# Mutations in an antibody Fv against a fuselloviral protein

The target is a fuselloviral protein from Sulfolobaceae.

Target sequence (residues cited without a prefix): MSINKEKLGADKVIKNSLDYCDLYIIQKGDKVFLLYLFERRGYYYFKIMPEIVGKWEDCENVVYTAFGLFGFVSNQEELEQKIKEKIEVLMRNVST

Starting Fv (heavy chain H: and light chain L:, each numbered sequentially): VH: QITLKESGPTLVKPTQTLTLTCTVSGFSLTSYNVHWIRQPPGKALEWLGVIWHRGNTNYNAAFMSRLTITKDNSKNQVVLTMNNMDPVDTATYYCARSDPRMFFLDYWGQGTLVTVSS VL: DIQMTQSPSSLSASVGDRVTITCKASQDIIWIVAWYQQKPGKAPKLLIYDASSRETGVPDRFSGSGYGTDFTFTISSLQPEDIATYFCQQDRRRRLTFGQGTKLEIK

Computed backbone of the complex, before any changes:
């Protein structure tokens, strides 16, 4: 599955396939977001976080953590819309 | 058709080394993980370990000192080696596969009973 | 290690009854739980994954639910062919653990 950068309003999207999930590195402006996508049978689960939090390449650790934003969606169009919404939330709430 | 089949000795003596082979068909060992699980008669399932599609392994801590899992991708074989067998190791031994992106075992072998006695 | 504590250990019920089996995880495993059926003399068979998703070919009477540490497996109307032992399973930290099993018998 491929995430469309234009639908996210992103400047660049890079995909890395890992164990348990795919990691997408999303650049939007001067910010970088890490999207962990878990393709299940009949739906998608995702987590997304700013890269500044830390970059984990172990999807199993990420799926069980409480940090970041997440969602459950049934198709790719809904997935891209939800990801775009979560990025906008993260961009507004970057302050400590 | 996806199958896994365990083969090896059905009787071993205490202190001997058990070697079991899981022969797989219908999928590639370069794409799926294979687990070994055992079940003492009338008791619960006990996970022994896994060999990942890439060849790395993870073992149950209670067994890691005497347990080795290896594979040969071209022969479609996964091998369990367990040293220093004891009568308490008497059990049915299963191999089972998992997709590396999933958290469950979707196909199991029929199992092989291994008895450890004098 | 994460322990899965299953209740009850055994259960007798009549055909048509609703049967409920529970598992409690010693740590939060969110929704990542599988349930297996094991008939006498056979290997376990996957019924439920991701806490509530039914595997292909599994009858509608089998269902699962739960999140966090408490999980439930239900047979809505027990059938004679459902005599088996049922196990829950978790996969956190790349180490699988199983519940001790629930042996289901028909009265």
């Amino acid at each position: 599955m491929s995430i469309n950068k234009e639908k996210l309003g992103a400047d660049k999207v890079i995909k890395n396939s890992l164990d348990y999930c795919d990691l997408y590195i999303i650049q939007k402006g001067d910010k970088v977001f890490l999207l962990y996508l878990f393709e299940r049978r009949g739906y998608y689960y995702f987590k997304i976080m700013p890269e500044i939090v830390g970059k984990w390449e172990d999807c199993e650790n990420v799926v069980y953590t409480a940090f970041g934003l997440f969602g459950f969606v049934s198709n790719q169009e809904e997935l891209e819309q939800k990801i775009k919404e979560k990025i906008e939330v993260l961009m507004r709430n970057v302050s400590t | 058709q996806i199958t896994l089949k365990e083969s090896g000795p059905t009787l071993v003596k205490p202190t001997q080394t058990l070697t079991l082979t899981c022969t797989v068909s219908g999928f590639s060992l370069t794409s799926y993980n294979v687990h070994w699980i055992r079940q003492p008669p009338g008791k619960a399932l006990e996970w022994l370990g896994v060999i990942w599609h890439r060849g790395n392994t993870n073992y149950n801590a209670a067994f890691m000192s005497r347990l080795t899992i290896t594979k040969d991708n071209s022969k479609n074989q996964v091998v369990l080696t367990m040293n220093n067998m004891d009568p308490v190791d008497t059990a049915t031994y299963y191999c089972a596969r998992s997709d590396p992106r999933m958290f469950f075992l979707d196909y199991w072998g029929q199992g092989t009973l291994v008895t450890v006695s004098s | 290690d994460i322990q899965m504590t299953q209740s009850p250990s055994s259960l007798s019920a009549s055909v048509g009854d609703r049967v409920t089996i529970t598992c409690k995880a010693s740590q939060d495993i969110i929704w990542i739980v599988a349930w297996y059926q094991q008939k006498p003399g056979k290997a376990p068979k996957l019924l439920i994954y991701d806490a509530s998703s039914r595997e292909t070919g599994v009858p509608d009477r089998f269902s699962g639910s739960g999140y966090g540490t408490d999980f439930t497996f239900t047979i809505s109307s027990l059938q004679p062919e459902d005599i088996a032992t049922y196990f829950c399973q978790q996969d956190r930290r790349r180490r699988l653990t199983f519940g001790q099993g629930t042996k289901l018998e028909i009265k």

All structures are computer models, and all effects on binding are predicted from them rather than measured.

## Variant 1: H:R54Y/H:R101Y

Once H:R54Y/H:R101Y is introduced, the Fv is predicted to become a far weaker binder. In the starting design, H:R54 forms a salt bridge with D19, while H:R101 pairs with D22, packs against Y20 and makes a backbone hydrogen bond to R40. Tyrosines cannot supply the positive charge that complements these aspartates, which may explain the loss, but the variant has no reliable modelled pose. The starting design remains the reference, the best design so far, on which each new variant is built.

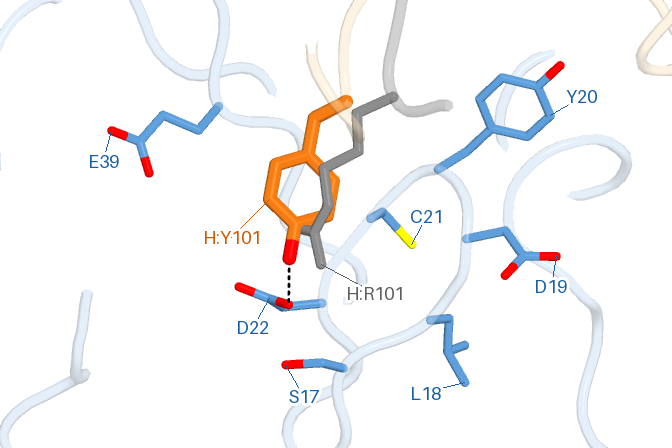
H:R101Y is shown near D19, Y20 and D22, with the old side chain in gray, the new one in orange and target residues in blue. In every panel, a dashed line is a polar contact in that particular model; a bond that most other predictions lack is treated as absent in the text.

## Variant 2: H:M102L/L:E55D

In the H:M102L/L:E55D mutant, predicted binding is enhanced. H:L102 in CDR-H3 rests against R40 as the methionine does, and L:D55 in CDR-L2 keeps the salt bridge to R41. Both new side chains are less flexible and may cost less to order on binding, although the unchanged contacts neither explain the gain nor assign it to one mutation. Both are carried into the new reference.

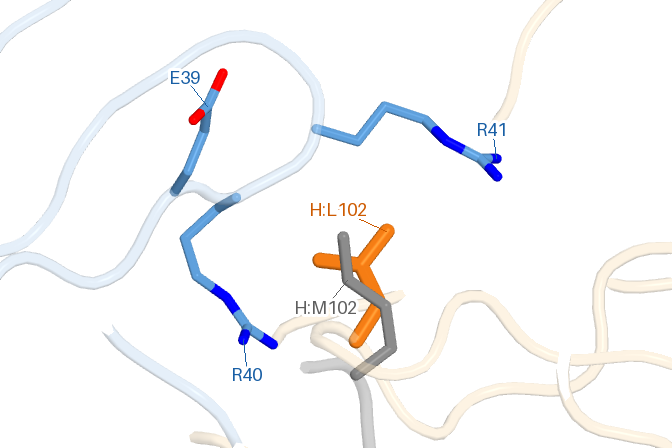
H:M102L is shown beside E39, R40 and R41.

## Variant 3: L:S53Y

With L:S53Y in place, modelled binding is stronger than for the reference. The small serine in CDR-L2 hardly reaches Y43, whereas the tyrosine packs against it. The larger aromatic side chain probably helps by covering more of the target's ring. This variant becomes the reference.

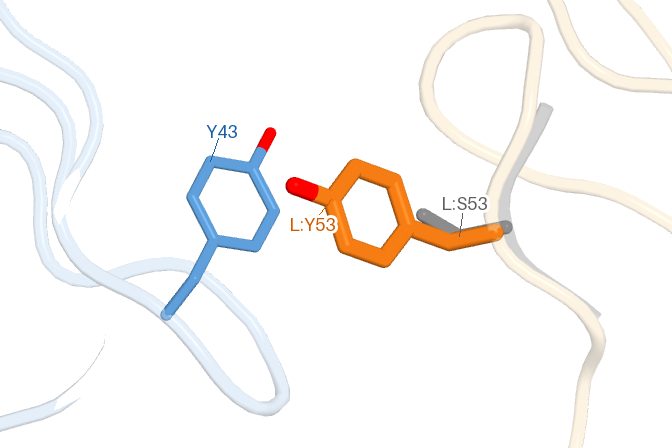
L:S53Y is shown with target residue Y43.

## Variant 4: H:L102M/L:I30M

The mutations H:L102M/L:I30M are made, and the predicted outcome is a decline in binding. The restored H:M102 still lies against R40. In CDR-L1, L:I30 contacts both V63 and Y64 on a target helix, but L:M30 retains only Y64.

Elsewhere, the H:D106 salt bridge to R41 disappears, as does the packing of L:W31 on R40 and L:I32 on V63, while L:W31 gains a hydrogen bond to Y43 and L:R94 meets E60. Branched side chains may fit better at either mutated site, but the two effects are not separated. Neither mutation is kept.

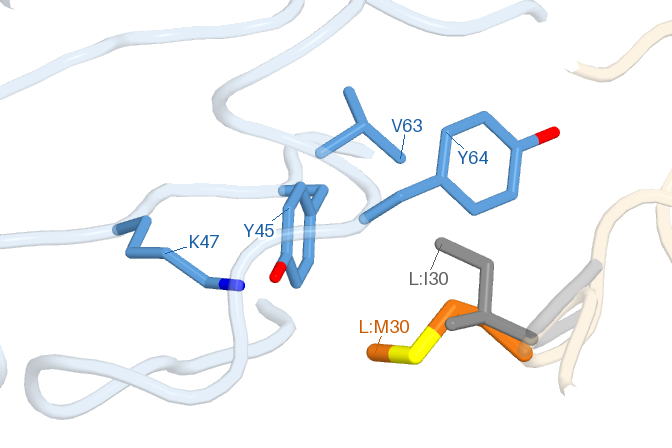
L:I30M is shown with Y45, K47, V63 and Y64.

## Variant 5: L:Y49Q/L:D55A

Following L:Y49Q/L:D55A, the target is expected to be bound far less well than by the reference. The framework residue L:Y49 packs against R41 and hydrogen-bonds to its backbone, while L:D55 pairs with its charge. Glutamine only grazes R41, and alanine makes no persistent target contact. Losing these interactions together plausibly outweighs a new contact between L:W31 and V63. The reference is unchanged.

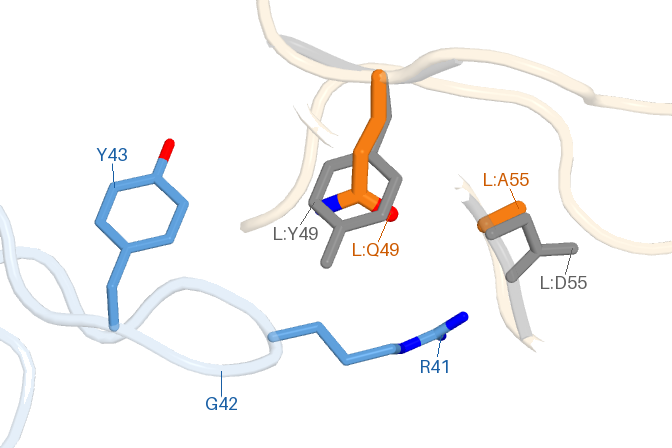
L:Y49Q/L:D55A is shown near R41, G42 and Y43.

## Variant 6: L:D55E

Incorporating L:D55E is predicted to leave affinity about the same. Either acid forms the salt bridge to R41, so the extra methylene seems to matter little. Nearby, H:L102 gains a backbone hydrogen bond to R40, and H:F103 loses its packing on that residue. Because this reversal is neutral, the gain in variant 2 more likely comes from H:M102L. The reference keeps L:D55.

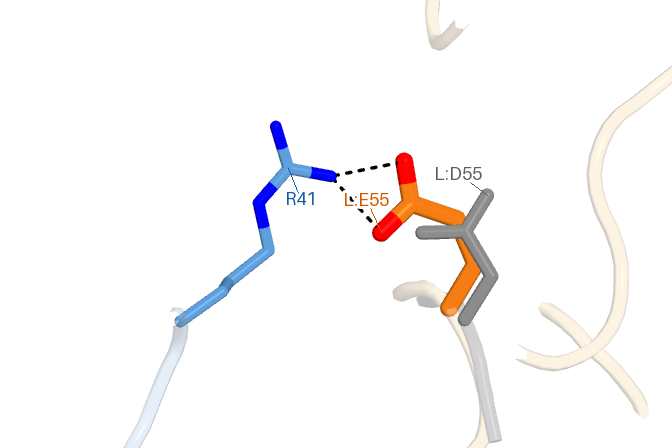
L:D55E is shown with target residue R41.

## Variant 7: H:D106L/L:D55P

Once H:D106L/L:D55P is introduced, the Fv becomes a tighter binder in the prediction. Both aspartates form salt bridges with R41, yet the leucine only brushes it and the proline has no stable target contact. H:R101 gains packing and a hydrogen bond to the backbone at C21, and L:D28 now lies against Y64. R40 loses its backbone hydrogen bond with H:R101 and its packing with H:F103 and L:W31.

The local contacts do not explain the gain. The salt bridges may barely repay the cost of removing water from their charges, or the nonpolar replacements may let the loops settle more favorably. Both mutations enter the reference, with their separate contributions unknown.

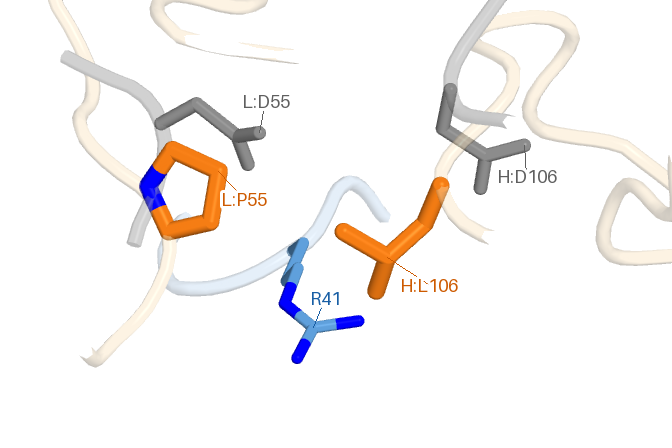
H:D106L/L:D55P is shown with target residue R41.

## Variant 8: H:L102T

In the H:L102T mutant, computed binding is diminished. Threonine still contacts R40, but it is shorter and more polar than leucine. It probably offers less nonpolar surface to the aliphatic part of the arginine. H:L102 is retained.

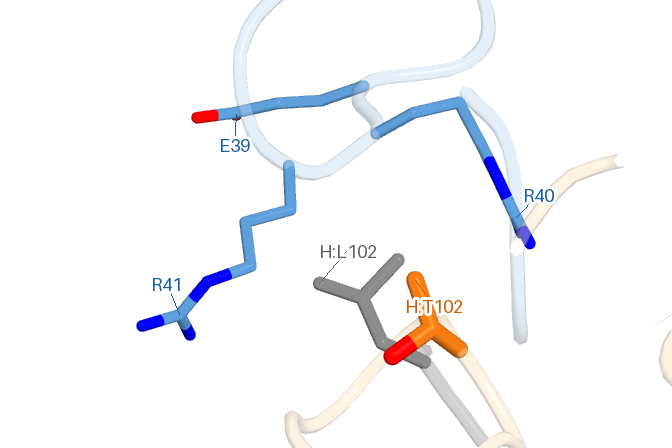
H:L102T is shown beside E39, R40 and R41.

## Variant 9: L:W31Y/L:D50Y

With L:W31Y/L:D50Y in place, predicted binding is much weaker than for the reference. L:W31 sits against an aromatic patch formed by Y43, Y45, F70 and F72 on the target's strands, and hydrogen-bonds to Y43. L:D50 forms a salt bridge with R40 and also touches and hydrogen-bonds to Y43.

The variant cannot be placed on the target with confidence. A smaller ring at L:31 and a bulky, uncharged residue at L:50 could each disrupt this region. Neither is carried forward.

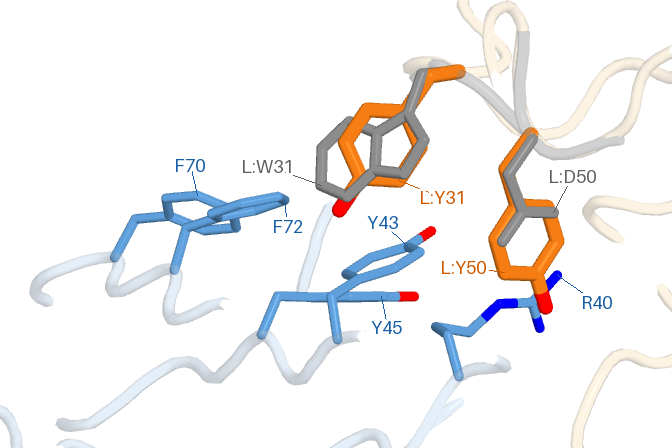
L:W31Y/L:D50Y is overlaid on the reference pose, with R40, Y43, Y45, F70 and F72.

## Variant 10: H:R54Y/L:D91H

The binder receives H:R54Y/L:D91H, and the computed outcome is a large decline in binding. H:R54 in CDR-H2 has only marginal contact with D19 in the current reference, and the tyrosine packs against that aspartate. L:D91 in CDR-L3 has no lasting target contact, while the histidine just reaches R40.

H:R101 regains its backbone hydrogen bond to R40, but L:I32 loses its packing on R40 and L:R92 its packing on Y64. These shifts do not readily account for so large a decline, and an indirect role for L:D91 in shaping the site is one possibility. The reference stands.

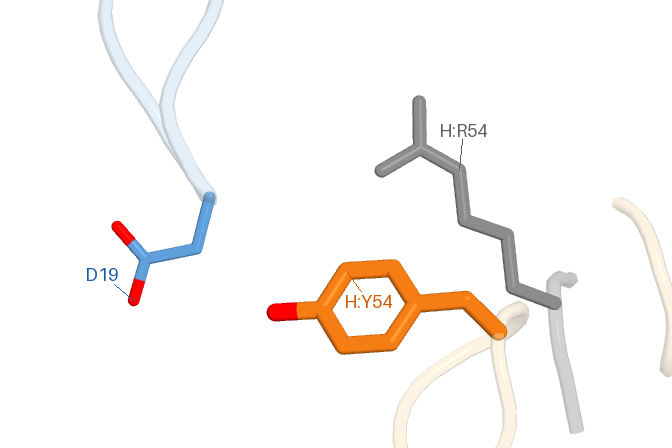
H:R54Y is shown with target residue D19.

## Variant 11: L:Y49V/L:R93F

Following L:Y49V/L:R93F, the target is predicted to be bound far more weakly than by the reference. Valine lacks the ring and hydroxyl available to L:Y49 for packing and hydrogen bonding at R41. L:R93 only skims E60 and N61, although its charge may suit that loop better than phenylalanine does. No dependable pose emerges, so these explanations rest on the reference contacts alone. Both mutations are dropped.

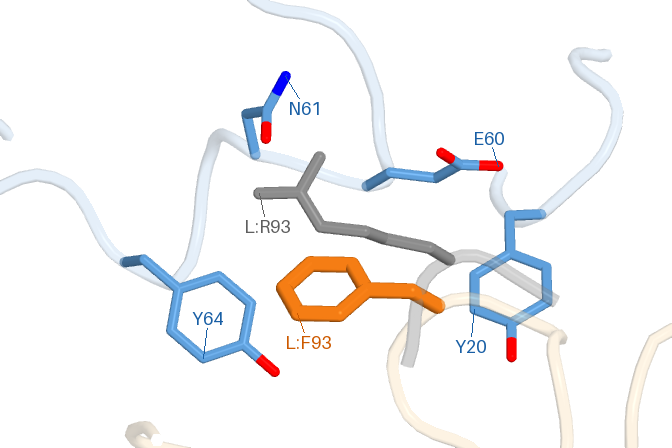
L:R93F is overlaid on the reference pose, near Y20, E60, N61 and Y64.

## Variant 12: L:Y49W

Incorporating L:Y49W is expected to reduce affinity sharply. Tryptophan preserves both the packing on R41 and the hydrogen bond to its backbone. The losses lie in CDR-L1, where L:W31 no longer packs against Y43 or F70 and L:I32 parts from R40. The larger ring may keep its own contacts at the expense of the surrounding fit. L:Y49 stays in the reference.

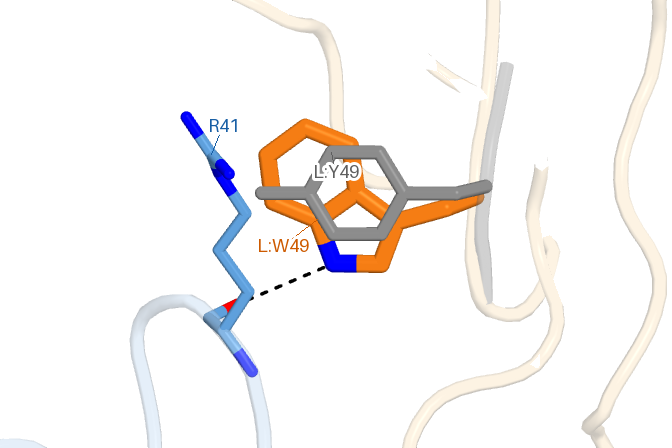
L:Y49W is shown with target residue R41.

## Variant 13: H:L102E/L:Y53D

Once H:L102E/L:Y53D is introduced, the Fv is modelled as a much weaker binder. Carboxylates replace the leucine that lies against R40 and the tyrosine that lies against Y43. The new contacts are unknown because the pose is uncertain, but exchanging packing surface for strongly hydrated charges is a plausible cause, even close to the target's arginines. The reference is retained.

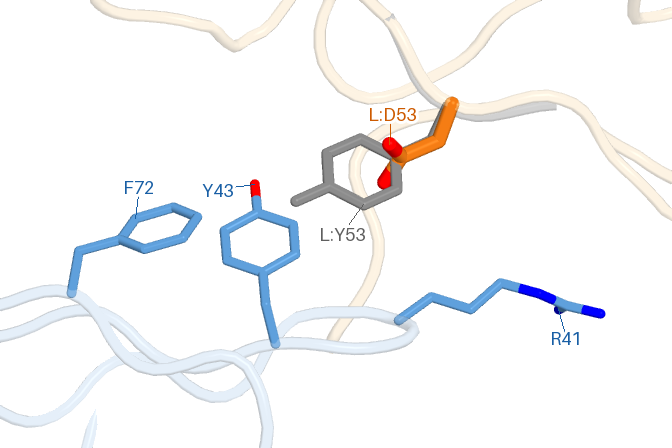
L:Y53D is overlaid on the reference pose, with R41, Y43 and F72.

## Variant 14: L:Y53P

In the L:Y53P mutant, predicted binding is diminished. The packing against Y43 disappears and proline finds no consistent target partner, while a new hydrogen bond from L:R94 to Y20 apparently fails to compensate. Serine and proline both fare worse than tyrosine here, which suggests that reaching Y43 is what matters. L:Y53 is kept.

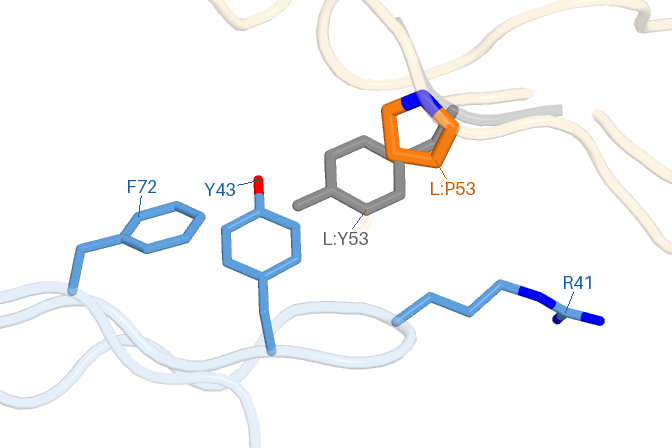
L:Y53P is shown near R41, Y43 and F72.

## Variant 15: H:R101Q/H:L102E

With H:R101Q/H:L102E in place, computed binding is far weaker than for the reference. H:R101 pairs with D22, hydrogen-bonds to the backbones of L18 and C21, and packs against Y20 and C21. Of these, glutamine retains only the Y20 contact, adding a backbone hydrogen bond to R40. H:E102 trades the leucine's packing on R40 for a salt bridge to R41.

R41 also pairs with H:D99 but comes close to the like charge of H:R97. L:R94 gains a backbone hydrogen bond to E60, while packing is lost between L:D28 and Y64, L:W31 and F70, and L:I32 and R40. The new salt bridges appear to be a poor substitute for the arginine network and the packing. Neither mutation is adopted.

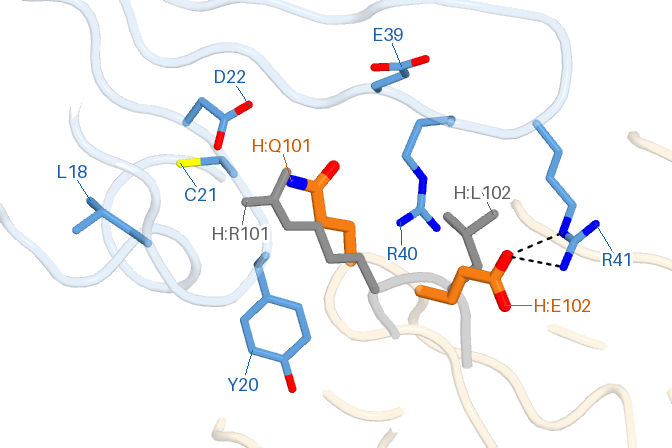
H:R101Q/H:L102E is shown with L18, Y20, C21, D22, R40 and R41.

## Variant 16: L:D91I/L:R93K

The mutations L:D91I/L:R93K are made, and the predicted result is a steep decline in binding. Neither residue at L:91 holds a target contact, whereas L:K93 engages E60 more closely than the arginine, through packing and a backbone hydrogen bond. H:R101 and L:R94 gain hydrogen bonds to R40 and Y20, respectively, but L:W31 loses its packing on Y43 and F70, and L:D28 leaves Y64.

As in variant 10, replacing L:D91 accompanies lost light-chain packing. This fits a supporting role for the aspartate, though neither variant isolates it. The reference is unchanged.

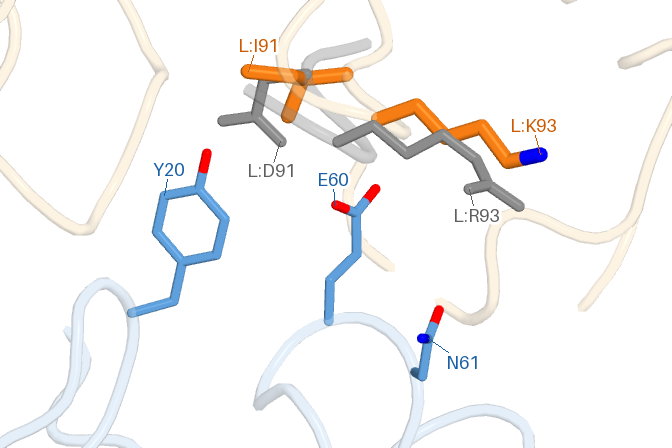
L:D91I/L:R93K is shown with Y20, E60 and N61.

## Variant 17: L:R94K

Following L:R94K, the target is expected to be bound about as well as by the reference. Both residues lie against Y20, suggesting that a long, positively charged side chain serves here with or without a guanidinium group. The reference keeps L:R94.

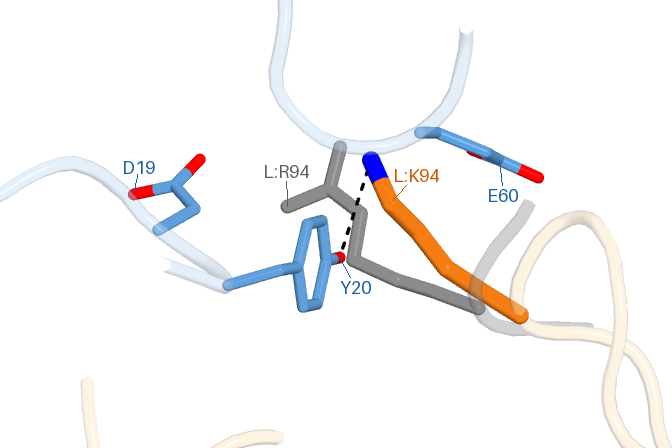
L:R94K is shown near D19, Y20 and E60.

## Final design

The best design overall is variant 7, which carries H:M102L/H:D106L/L:S53Y/L:E55P relative to the start. Its predicted binding is far better than that of the starting Fv, and its interface is modelled with confidence.

Final sequences: VH: QITLKESGPTLVKPTQTLTLTCTVSGFSLTSYNVHWIRQPPGKALEWLGVIWHRGNTNYNAAFMSRLTITKDNSKNQVVLTMNNMDPVDTATYYCARSDPRLFFLLYWGQGTLVTVSS VL: DIQMTQSPSSLSASVGDRVTITCKASQDIIWIVAWYQQKPGKAPKLLIYDASYRPTGVPDRFSGSGYGTDFTFTISSLQPEDIATYFCQQDRRRRLTFGQGTKLEIK

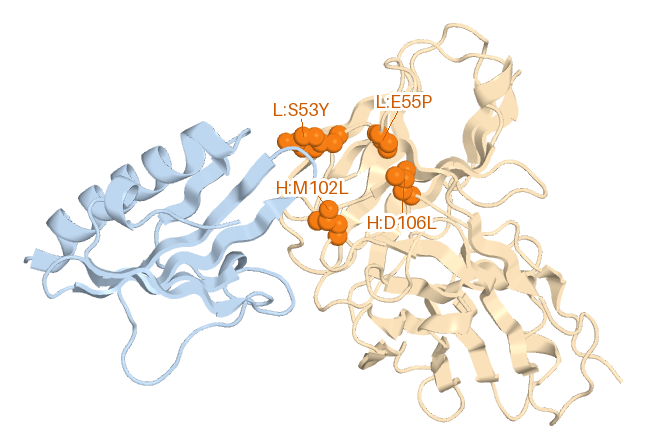
The whole final complex is shown with the target in pale blue, the binder in pale orange and the side chains that differ from the start as orange spheres.

## What the target wants from a binder

The predictions favor close packing around R40, R41 and the adjoining aromatic patch. The clearest preferences are leucine at H:102 against R40, tyrosine at L:53 against Y43, and tyrosine at L:49 against R41. Evidence from paired mutations also supports tryptophan at L:31 on Y43, Y45, F70 and F72, and isoleucine at L:30 on V63 and Y64.

Charge is favored at particular sites, again on paired evidence: arginine at H:101 for D22 and the nearby backbone, aspartate at L:50 for R40, and possibly aspartate at L:91 as an indirect support. Arginine and lysine serve about equally at L:94. Beside R41, the combination of H:L106 and L:P55 is preferred to two salt-bridging aspartates.

The predictions argue against small polar or acidic residues at H:102, removing the ring at L:53, and enlarging or probably shrinking the side chain at L:49. They also caution against adding salt bridges or hydrogen bonds at the cost of CDR-L1 packing or the H:R101 network.